User: The target is aldose 1-epimerase from Flavobacteriaceae: MDTLKTGNHQVTIDQGELVGYTFHEMELIHQKGQPGWAHSDTEMFPIIGPTAEIGYRVQVSKGNAIQDQHGLLRELIYQPVASSENSASYIKSYIAGTVIKNSKYPDKSPMQYLIWPYSFELTKKFELNDQGLTISFELSGDLDMPYMLGYHPAFNLLTDKPVVQAGELEISLDEVIQAGGKAFEIPEAREIILYDQCRIHVKTNGFDNFMLWTEVPNMLCIEPVTYYPYTRPQQFLHEGFDYLGRDGKLYSVNIIPQK

The starting nanobody, numbered sequentially along its chain, is: QVQLQESGGGLVQTGGSLRLSCKASGRTSSLYAMAWSRQAPGKQREFVASITWDGDRPYYSGSVKGRFTVSRDNAKETVYLQMNDLKPEDSAVYYCAAGKSSAAAVRVEKYDYWGRGTQVTVSS

The two are predicted to dock like this:
């Protein structure tokens, strides 16, 4: 458990999970076990979306890739790297071909094991200042590794009339609930604003889209994604890949609450 | 190439309703989204509403949310804008537009095709 603090901002991190963000004594992050979701955040990597219709086998050039919904990164454990009063970083590492137990087996998936034919490292870093929280993801690994990346933070809704704004668009909570398990896509956006008890700006770099998800009125997941997977049949999931360059890639999400 | 033809504009009183239609023809299978925008005299063109071609996902500006409904008839390749509870500030030329990329669902500057527009006038 790491705690970052500056001014009226306090962030709590549990093994790389963003489990709290208090701003002027308002808890902005969904608490694990409250209605809606068992987590406060997670990642989607190396794929976003379901794979059951393609037999959990994702098409990649190096061959054997068995992935369940939202990829195997969530089955790995973050190791702490560094911390200070206002920062903390955590790393997940994977060696190509390592067999990973699928936590969804057997209750929610027939696939007992997951595997990825590429090696990677993903560093998740939290940095807090007087304006807000920056969460960055530094990805390195095998050259030309196909991947998608998504970040899945859950926000508390403190009023009964929250509104999401993306540029000129206005999205209601009812529309997000109506989108269901496919989530509500916001293509071609790098900033959204949640209007609730306070304003929360979510700004990204490297992600080009958002999707919004909830099934309950007290929580909203605001998810930066490199790819929205539900527009096309799952057999075309591989067409949503980015490919890793020699120098890796940096992604960021800024969470900026304002009264 | 895609051609867009609007219809249904006219004069209506405050609180009234109108339904705009936009028929698409040509290579419509290449489209990602169709949209409505509007421009009043002396103002910049603004996004009103859009709908994705395959997913039928609607998007709305805050200025029309709750009053306007965008819909699509796949068989007729036609997009509709149902405008309810009209206000004088809704008076504008309404343009049908369409685009081939996902940006067309949300960004006016990313539309590839435009109709000629139809006038909507809301009297007090």
């Amino acid at each position: 458990m790491d705690t970052l603090k500056t001014g009226n901002h306090q962030v709590t991190i549990d093994q790389g999970e963003l489990v709290g963000y208090t701003f002027h004594e308002m808890e902005l992050i969904h608490q694990k076990g409250q209605p809606g979701w068992a987590h406060s955040d997670t990642e989607m990597f190396p794929i976003i979306g379901p794979t059951a219709e393609i037999g959990y086998r994702v098409q990649v050039s190096k061959g054997n890739a068995i992935q369940d919904q939202h990829g195997l990164l969530r089955e790995l454990i973050y190791q702490p790297v560094a911390s200070s009063e206002n920062s903390a970083s955590y790393i997940k590492s994977y060696i190509a071909g390592t067999v990973i137990k699928n936590s969804k087996y057997p209750d929610k998936s027939p696939m007992q094991y997951l595997i990825w034919p590429y090696s990677f490292e993903l560093t998740k870093k939290f940095e807090l200042n007087d304006q807000g929280l920056t969460i960055s993801f530094e990805l390195s690994g095998d050259l030309d590794m196909p991947y998608m990346l998504g970040y899945h933070p859950a926000f508390n809704l403190l009023t009964d009339k929250p509104v999401v704004q993306a540029g000129e668009l206005e999205i209601s909570l009812d529309e997000v609930i109506q989108a269901g398990g496919k989530a509500f896509e916001i293509p071609e956006a790098r900033e959204i604003i949640l209007y609730d008890q306070c304003r929360i700006h979510v700004k990204t770099n490297g992600f080009d889209n958002f999707m919004l998800w909830t099934e309950v009125p007290n929580m909203l997941c605001i998810e930066p994604v490199t790819y929205y997977p539900y527009t096309r049949p799952q057999q075309f999931l591989h067409e949503g890949f980015d490919y890793l360059g020699r120098d890796g890639k940096l992604y960021s999400v800024n969470i900026i609450p304002q009264k | 190439q895609v051609q867009l033809q609007e219809s249904g504009g006219g004069l209506v009183q405050t609180g009234g309703s109108l339904r705009l239609s936009c028929k698409a023809s040509g290579r419509t299978s290449s489209l990602y989204a169709m949209a409505w925008s509007r421009q009043a005299p002396g103002k910049q063109r603004e996004f009103v509403a859009s709908i994705t071609w395959d997913g039928d996902r609607p998007y709305y500006s805050g200025s029309v949310k709750g009053r306007f409904t965008v819909s699509r008839d796949n068989a007729k390749e036609t997009v509709y804008l149902q405008m309810n509870d009209l206000k004088p500030e809704d008076s504008a030329v309404y343009y049908c537009a369409a685009g081939k990329s996902s940006a067309a669902a949300v960004r006016v500057e990313k539309y590839d095709y435009w109709g000629r527009g139809t006038q909507v006038t809301v009297s007090s």

Model: Every structure and change in binding described here is predicted, not measured.

User: Should I worry about R57K in the binder, or welcome it?

Model: Worry: binding is predicted to worsen. In CDR2, R57 hydrogen-bonds to the backbone of target A183 and rests against target F184. Lysine keeps the charge, but no reliable pose emerges, suggesting that arginine's reach and flat guanidinium group matter.

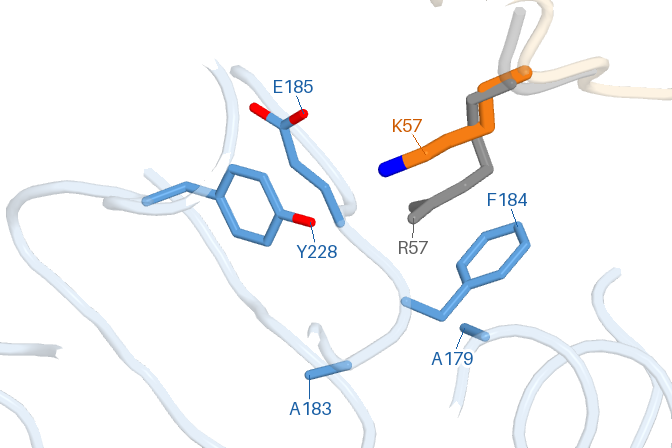
R57K near target A183, F184 and Y228, with the old side chain gray, the new one orange and target residues blue. Each close-up shows one of several predicted models, with close polar atoms joined by dashes; the discussion ignores those that don't recur across predictions.

User: Which direction does binding take with K110Y?

Model: Upward: predicted binding improves. Neither lysine nor tyrosine makes a steady target contact at this CDR3 position, so the contacts don't explain the gain. This variant becomes the parent sequence.

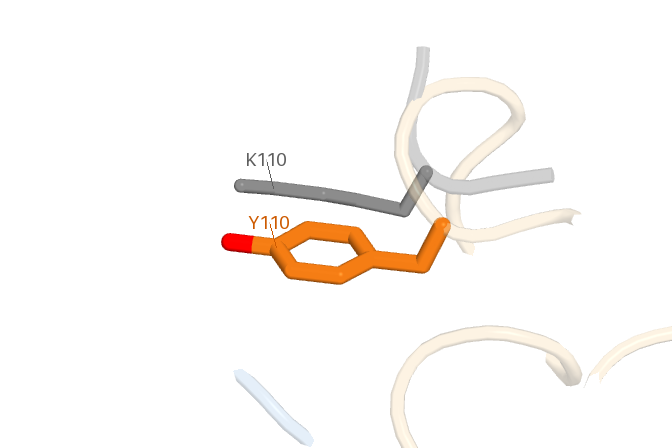
K110Y, with no target residue close enough to draw.

User: Say we add Y59I. Gain, loss, or no real change?

Model: A large predicted loss. Y59 in CDR2 lies against target L169, F184 and P187 and hydrogen-bonds to the backbone of target E185. The variant has no dependable pose. A short, branched isoleucine probably cannot cover that hydrophobic patch as the aromatic ring does.

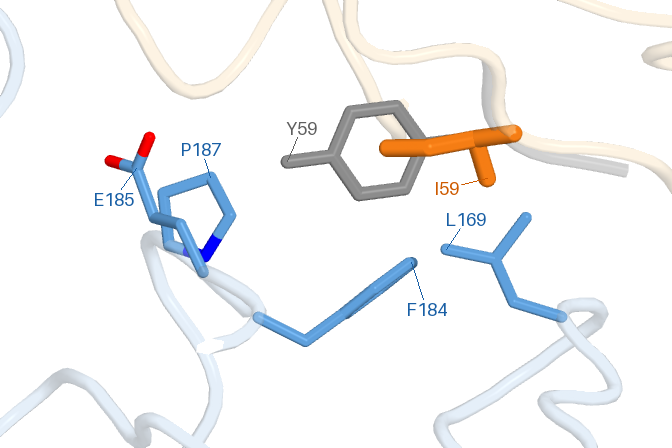
Y59I beside target L169, F184, E185 and P187.

User: What would you expect from Y32F?

Model: Expect weaker binding. Y32 in CDR1 hydrogen-bonds to target E185; phenylalanine lacks the hydroxyl and leans on target T231 instead. A wholly nonpolar side chain may be a poor neighbour for that glutamate.

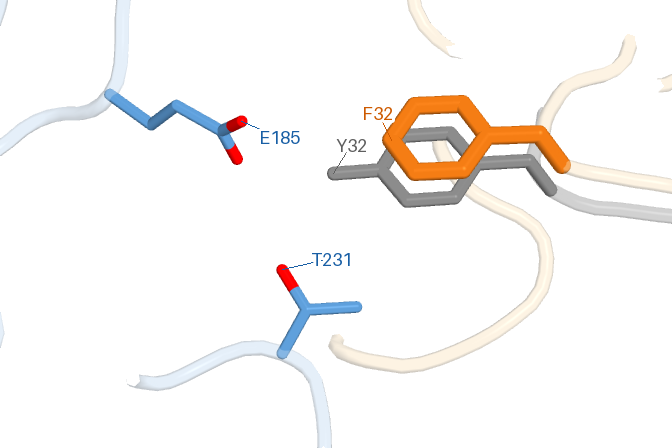
Y32F with target E185 and T231.

User: Characterise the binding outcome of A103Y.

Model: Severely impaired, by prediction. The small methyl group of A103 in CDR3 sits against target E188, and with tyrosine the binder cannot be placed confidently. The ring likely needs more room than this spot offers.

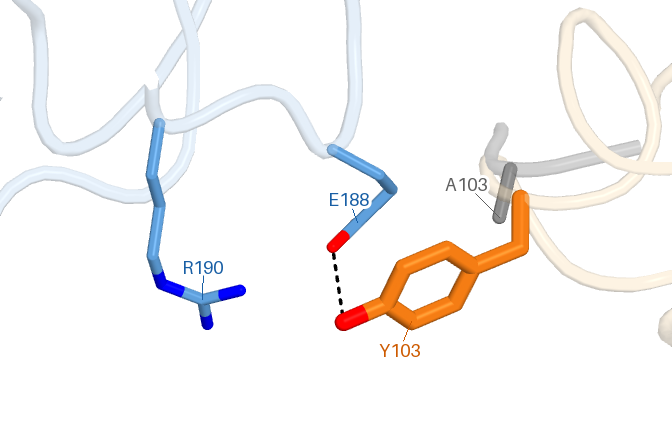
A103Y near target E188 and R190.

User: Is A105F cause for concern or for hope?

Model: Concern: binding is predicted to be far worse. A105 in CDR3 only grazes target P187, and phenylalanine leaves no trustworthy pose. A light contact need not mean spare space: the ring may crowd the interface or reshape the loop.

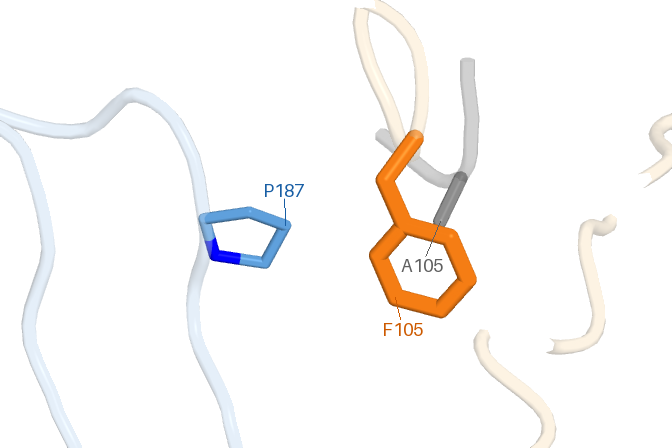
A105F beside target P187.

User: For the R57L variant, which way does binding move?

Model: Sharply downward in the prediction. In the current parent sequence, R57 hydrogen-bonds to target Y228 as well as contacting target A183 and F184. Leucine gives no reliable pose, plausibly because its shorter, nonpolar side chain cannot supply arginine's hydrogen bonds.

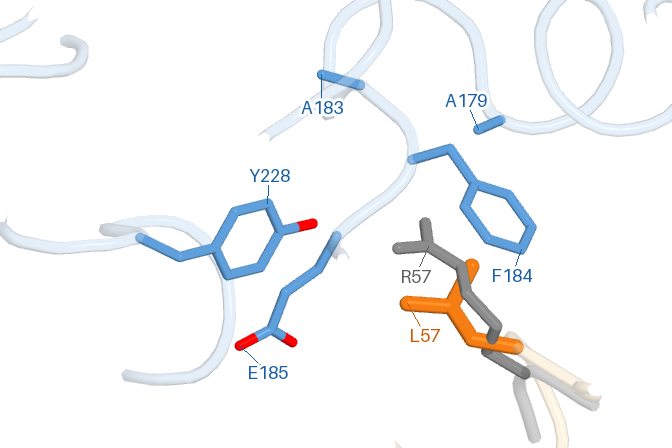
R57L laid onto the parent's pose, near target A183, F184 and Y228.

User: Suppose we introduce R107L. Gain, loss, or neither?

Model: A large computed loss. R107 in CDR3 only brushes target E188, and the leucine variant has no convincing placement. So faint a contact doesn't explain the drop, though the positive charge may suit this acidic surface, or arginine may support the loop.

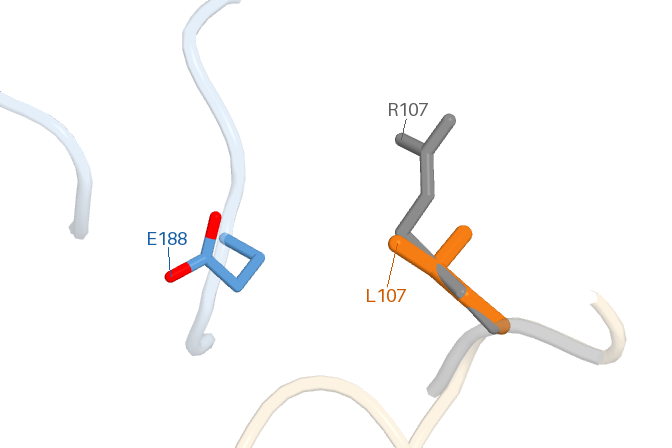
R107L laid onto the parent's pose, beside target E188.

User: What should I expect if Y32R is applied?

Model: Expect roughly unchanged binding, so the parent sequence keeps Y32. Arginine loses the hydrogen bond to target E185 and finds no steady partner. Elsewhere, binder R107 settles against target E188, while binder G62 loses its backbone hydrogen bond with target E168. The bond to E185 thus seems dispensable; arginine may fare better than phenylalanine because it is polar and complements the nearby charge.

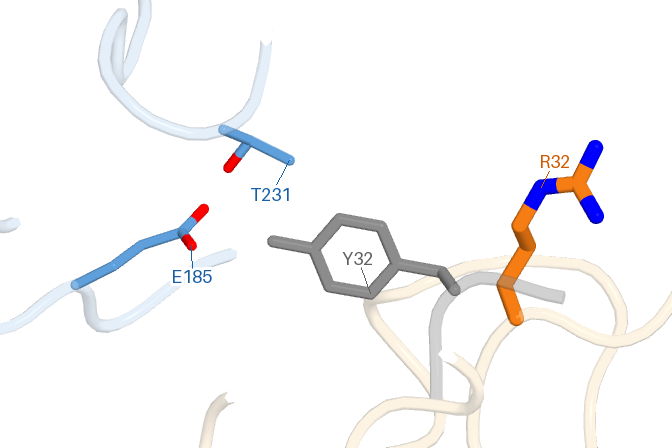
Y32R with target E185 and T231.

User: How would you characterise D56G/P58T?

Model: Improved binding is predicted, and both CDR2 mutations join K110Y in the parent sequence. Position 56 has no steady target contact before or after, and position 58 still just skims target E175 and F184, so the contacts offer no explanation. Removing a negative charge near an acidic target or freeing the backbone around binder R57 could help, but this variant cannot separate the two mutations.

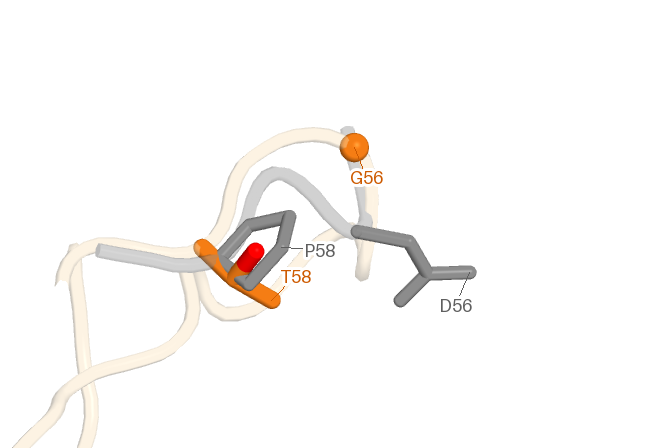
D56G/P58T, with no target residue close enough to draw.

User: Should Y32P/R57S worry me or encourage me?

Model: It should worry you: predicted binding falls steeply. Binder Y32 bonds to target E185, and binder R57 engages target A183, F184 and Y228; with both replaced, no credible pose remains. That fits the other losses at position 57, but proline could also distort CDR1, so neither mutation takes sole blame.

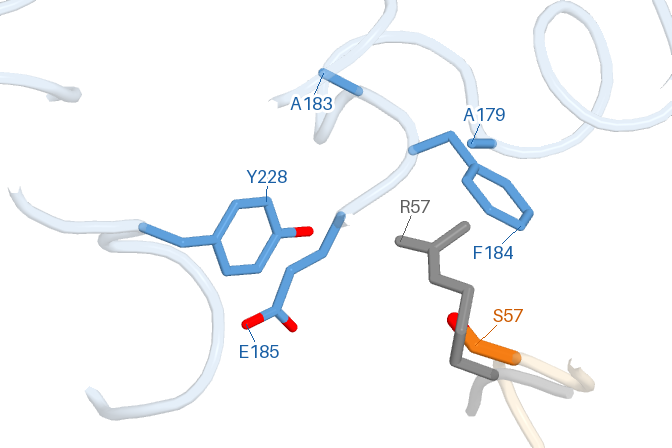
R57S near target A183, F184, E185 and Y228.

User: Indicate the direction of any change with A103G.

Model: Upward: modelled binding improves, and A103G enters the parent sequence. Alanine presses against target E188, whereas glycine hardly reaches it. Binder Y110 now lies against that glutamate and hydrogen-bonds to it. Removing the methyl group may give CDR3 the room or flexibility to bring the tyrosine in.

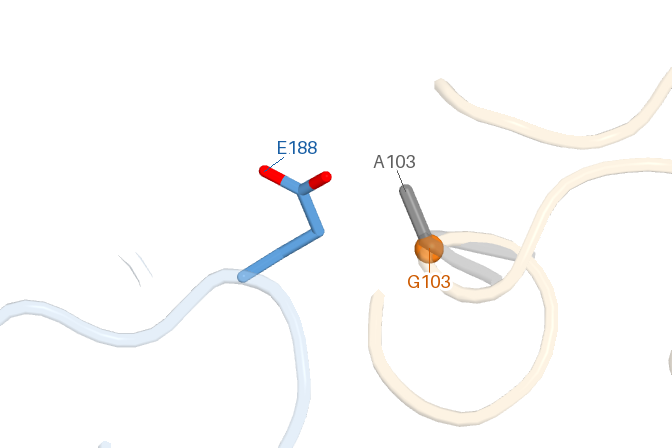
A103G beside target E188.

User: Say we make G103L/R107N. Gain, loss, or little difference?

Model: A heavy predicted loss. Binder L103 rests on target E188, while N107 loses arginine's faint contact with it. Binder Y110 no longer bonds to or lies against that glutamate, and binder S102 leaves target P187. Bulk at 103 may displace the tyrosine, but replacing R107 could contribute too.

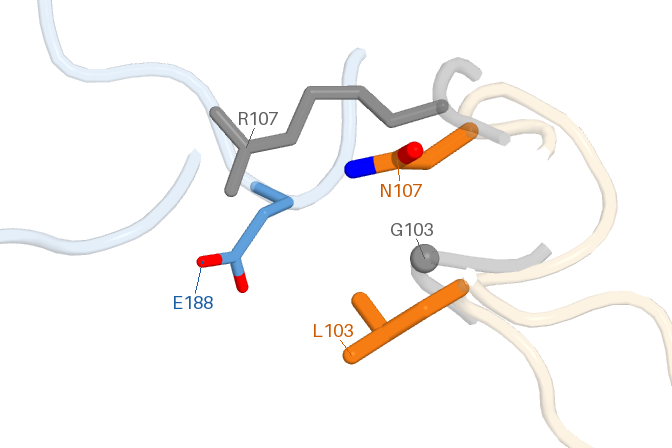
G103L/R107N around target E188.

User: What would you expect of G55N?

Model: Expect about the same binding. Neither residue holds a target contact at this CDR2 position, which seems to tolerate a small polar side chain. The parent sequence keeps glycine.

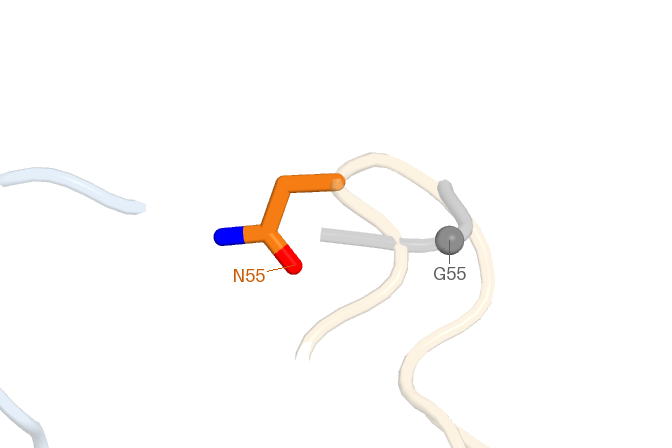
G55N, with no target residue near enough to show.

User: Characterise the outcome of T58P/V106R.

Model: Impaired binding is predicted, so neither mutation is kept. Restoring proline at 58 leaves the light contacts with target E175 and F184 as they are. In CDR3, V106 sits against target L169 and P187. Arginine keeps those contacts, reaches target A189 and hydrogen-bonds to the target backbone at A166, P187 and E188. The added contacts don't explain the decline: burying a charge may cost more than they return, or proline may undo an earlier benefit.

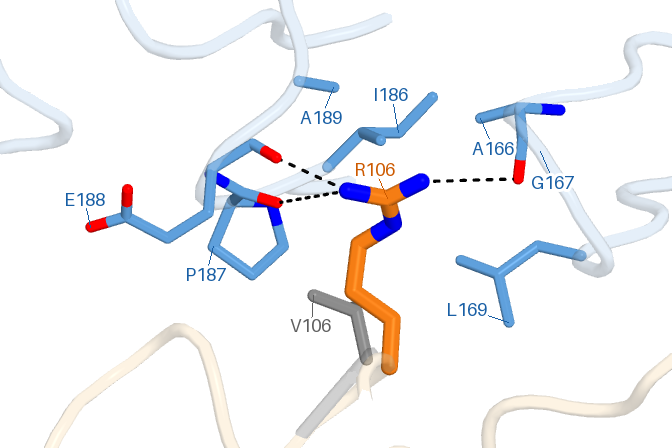
V106R among target A166, L169, P187, E188 and A189.

User: Which design is best overall?

Model: The D56G/P58T/A103G/K110Y variant, predicted to bind far better than the starting nanobody: QVQLQESGGGLVQTGGSLRLSCKASGRTSSLYAMAWSRQAPGKQREFVASITWDGGRTYYSGSVKGRFTVSRDNAKETVYLQMNDLKPEDSAVYYCAAGKSSGAAVRVEYYDYWGRGTQVTVSS

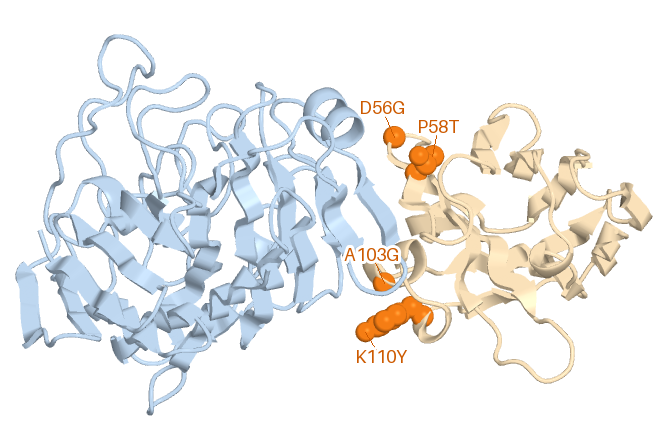
The whole final complex, with the target pale blue, the binder pale orange and side chains that differ from the start as orange spheres.

User: What does this target want from a binder?

Model: The predictions favor binder Y59 spread across the target's hydrophobic L169, F184 and P187, with binder R57 lying on F184 and hydrogen-bonding to target A183 and Y228. Binder F47, S102 and V106 add packing around that patch. In the framework, F47, Y60, G62 and K65 hydrogen-bond to target E168 and E170, and K65 forms a salt bridge with target E175, though no variant tests these positions.

Near target E188, the preferred binder combination is glycine at 103, arginine at 107 and a hydrogen-bonding tyrosine at 110. Binder position 32 does best with a polar side chain, tyrosine or arginine, and G56 and T58 are favored as a pair. The predictions argue against replacing R57, Y59 or R107, adding bulk at 103 or 105, or assuming that more contacts make a better design.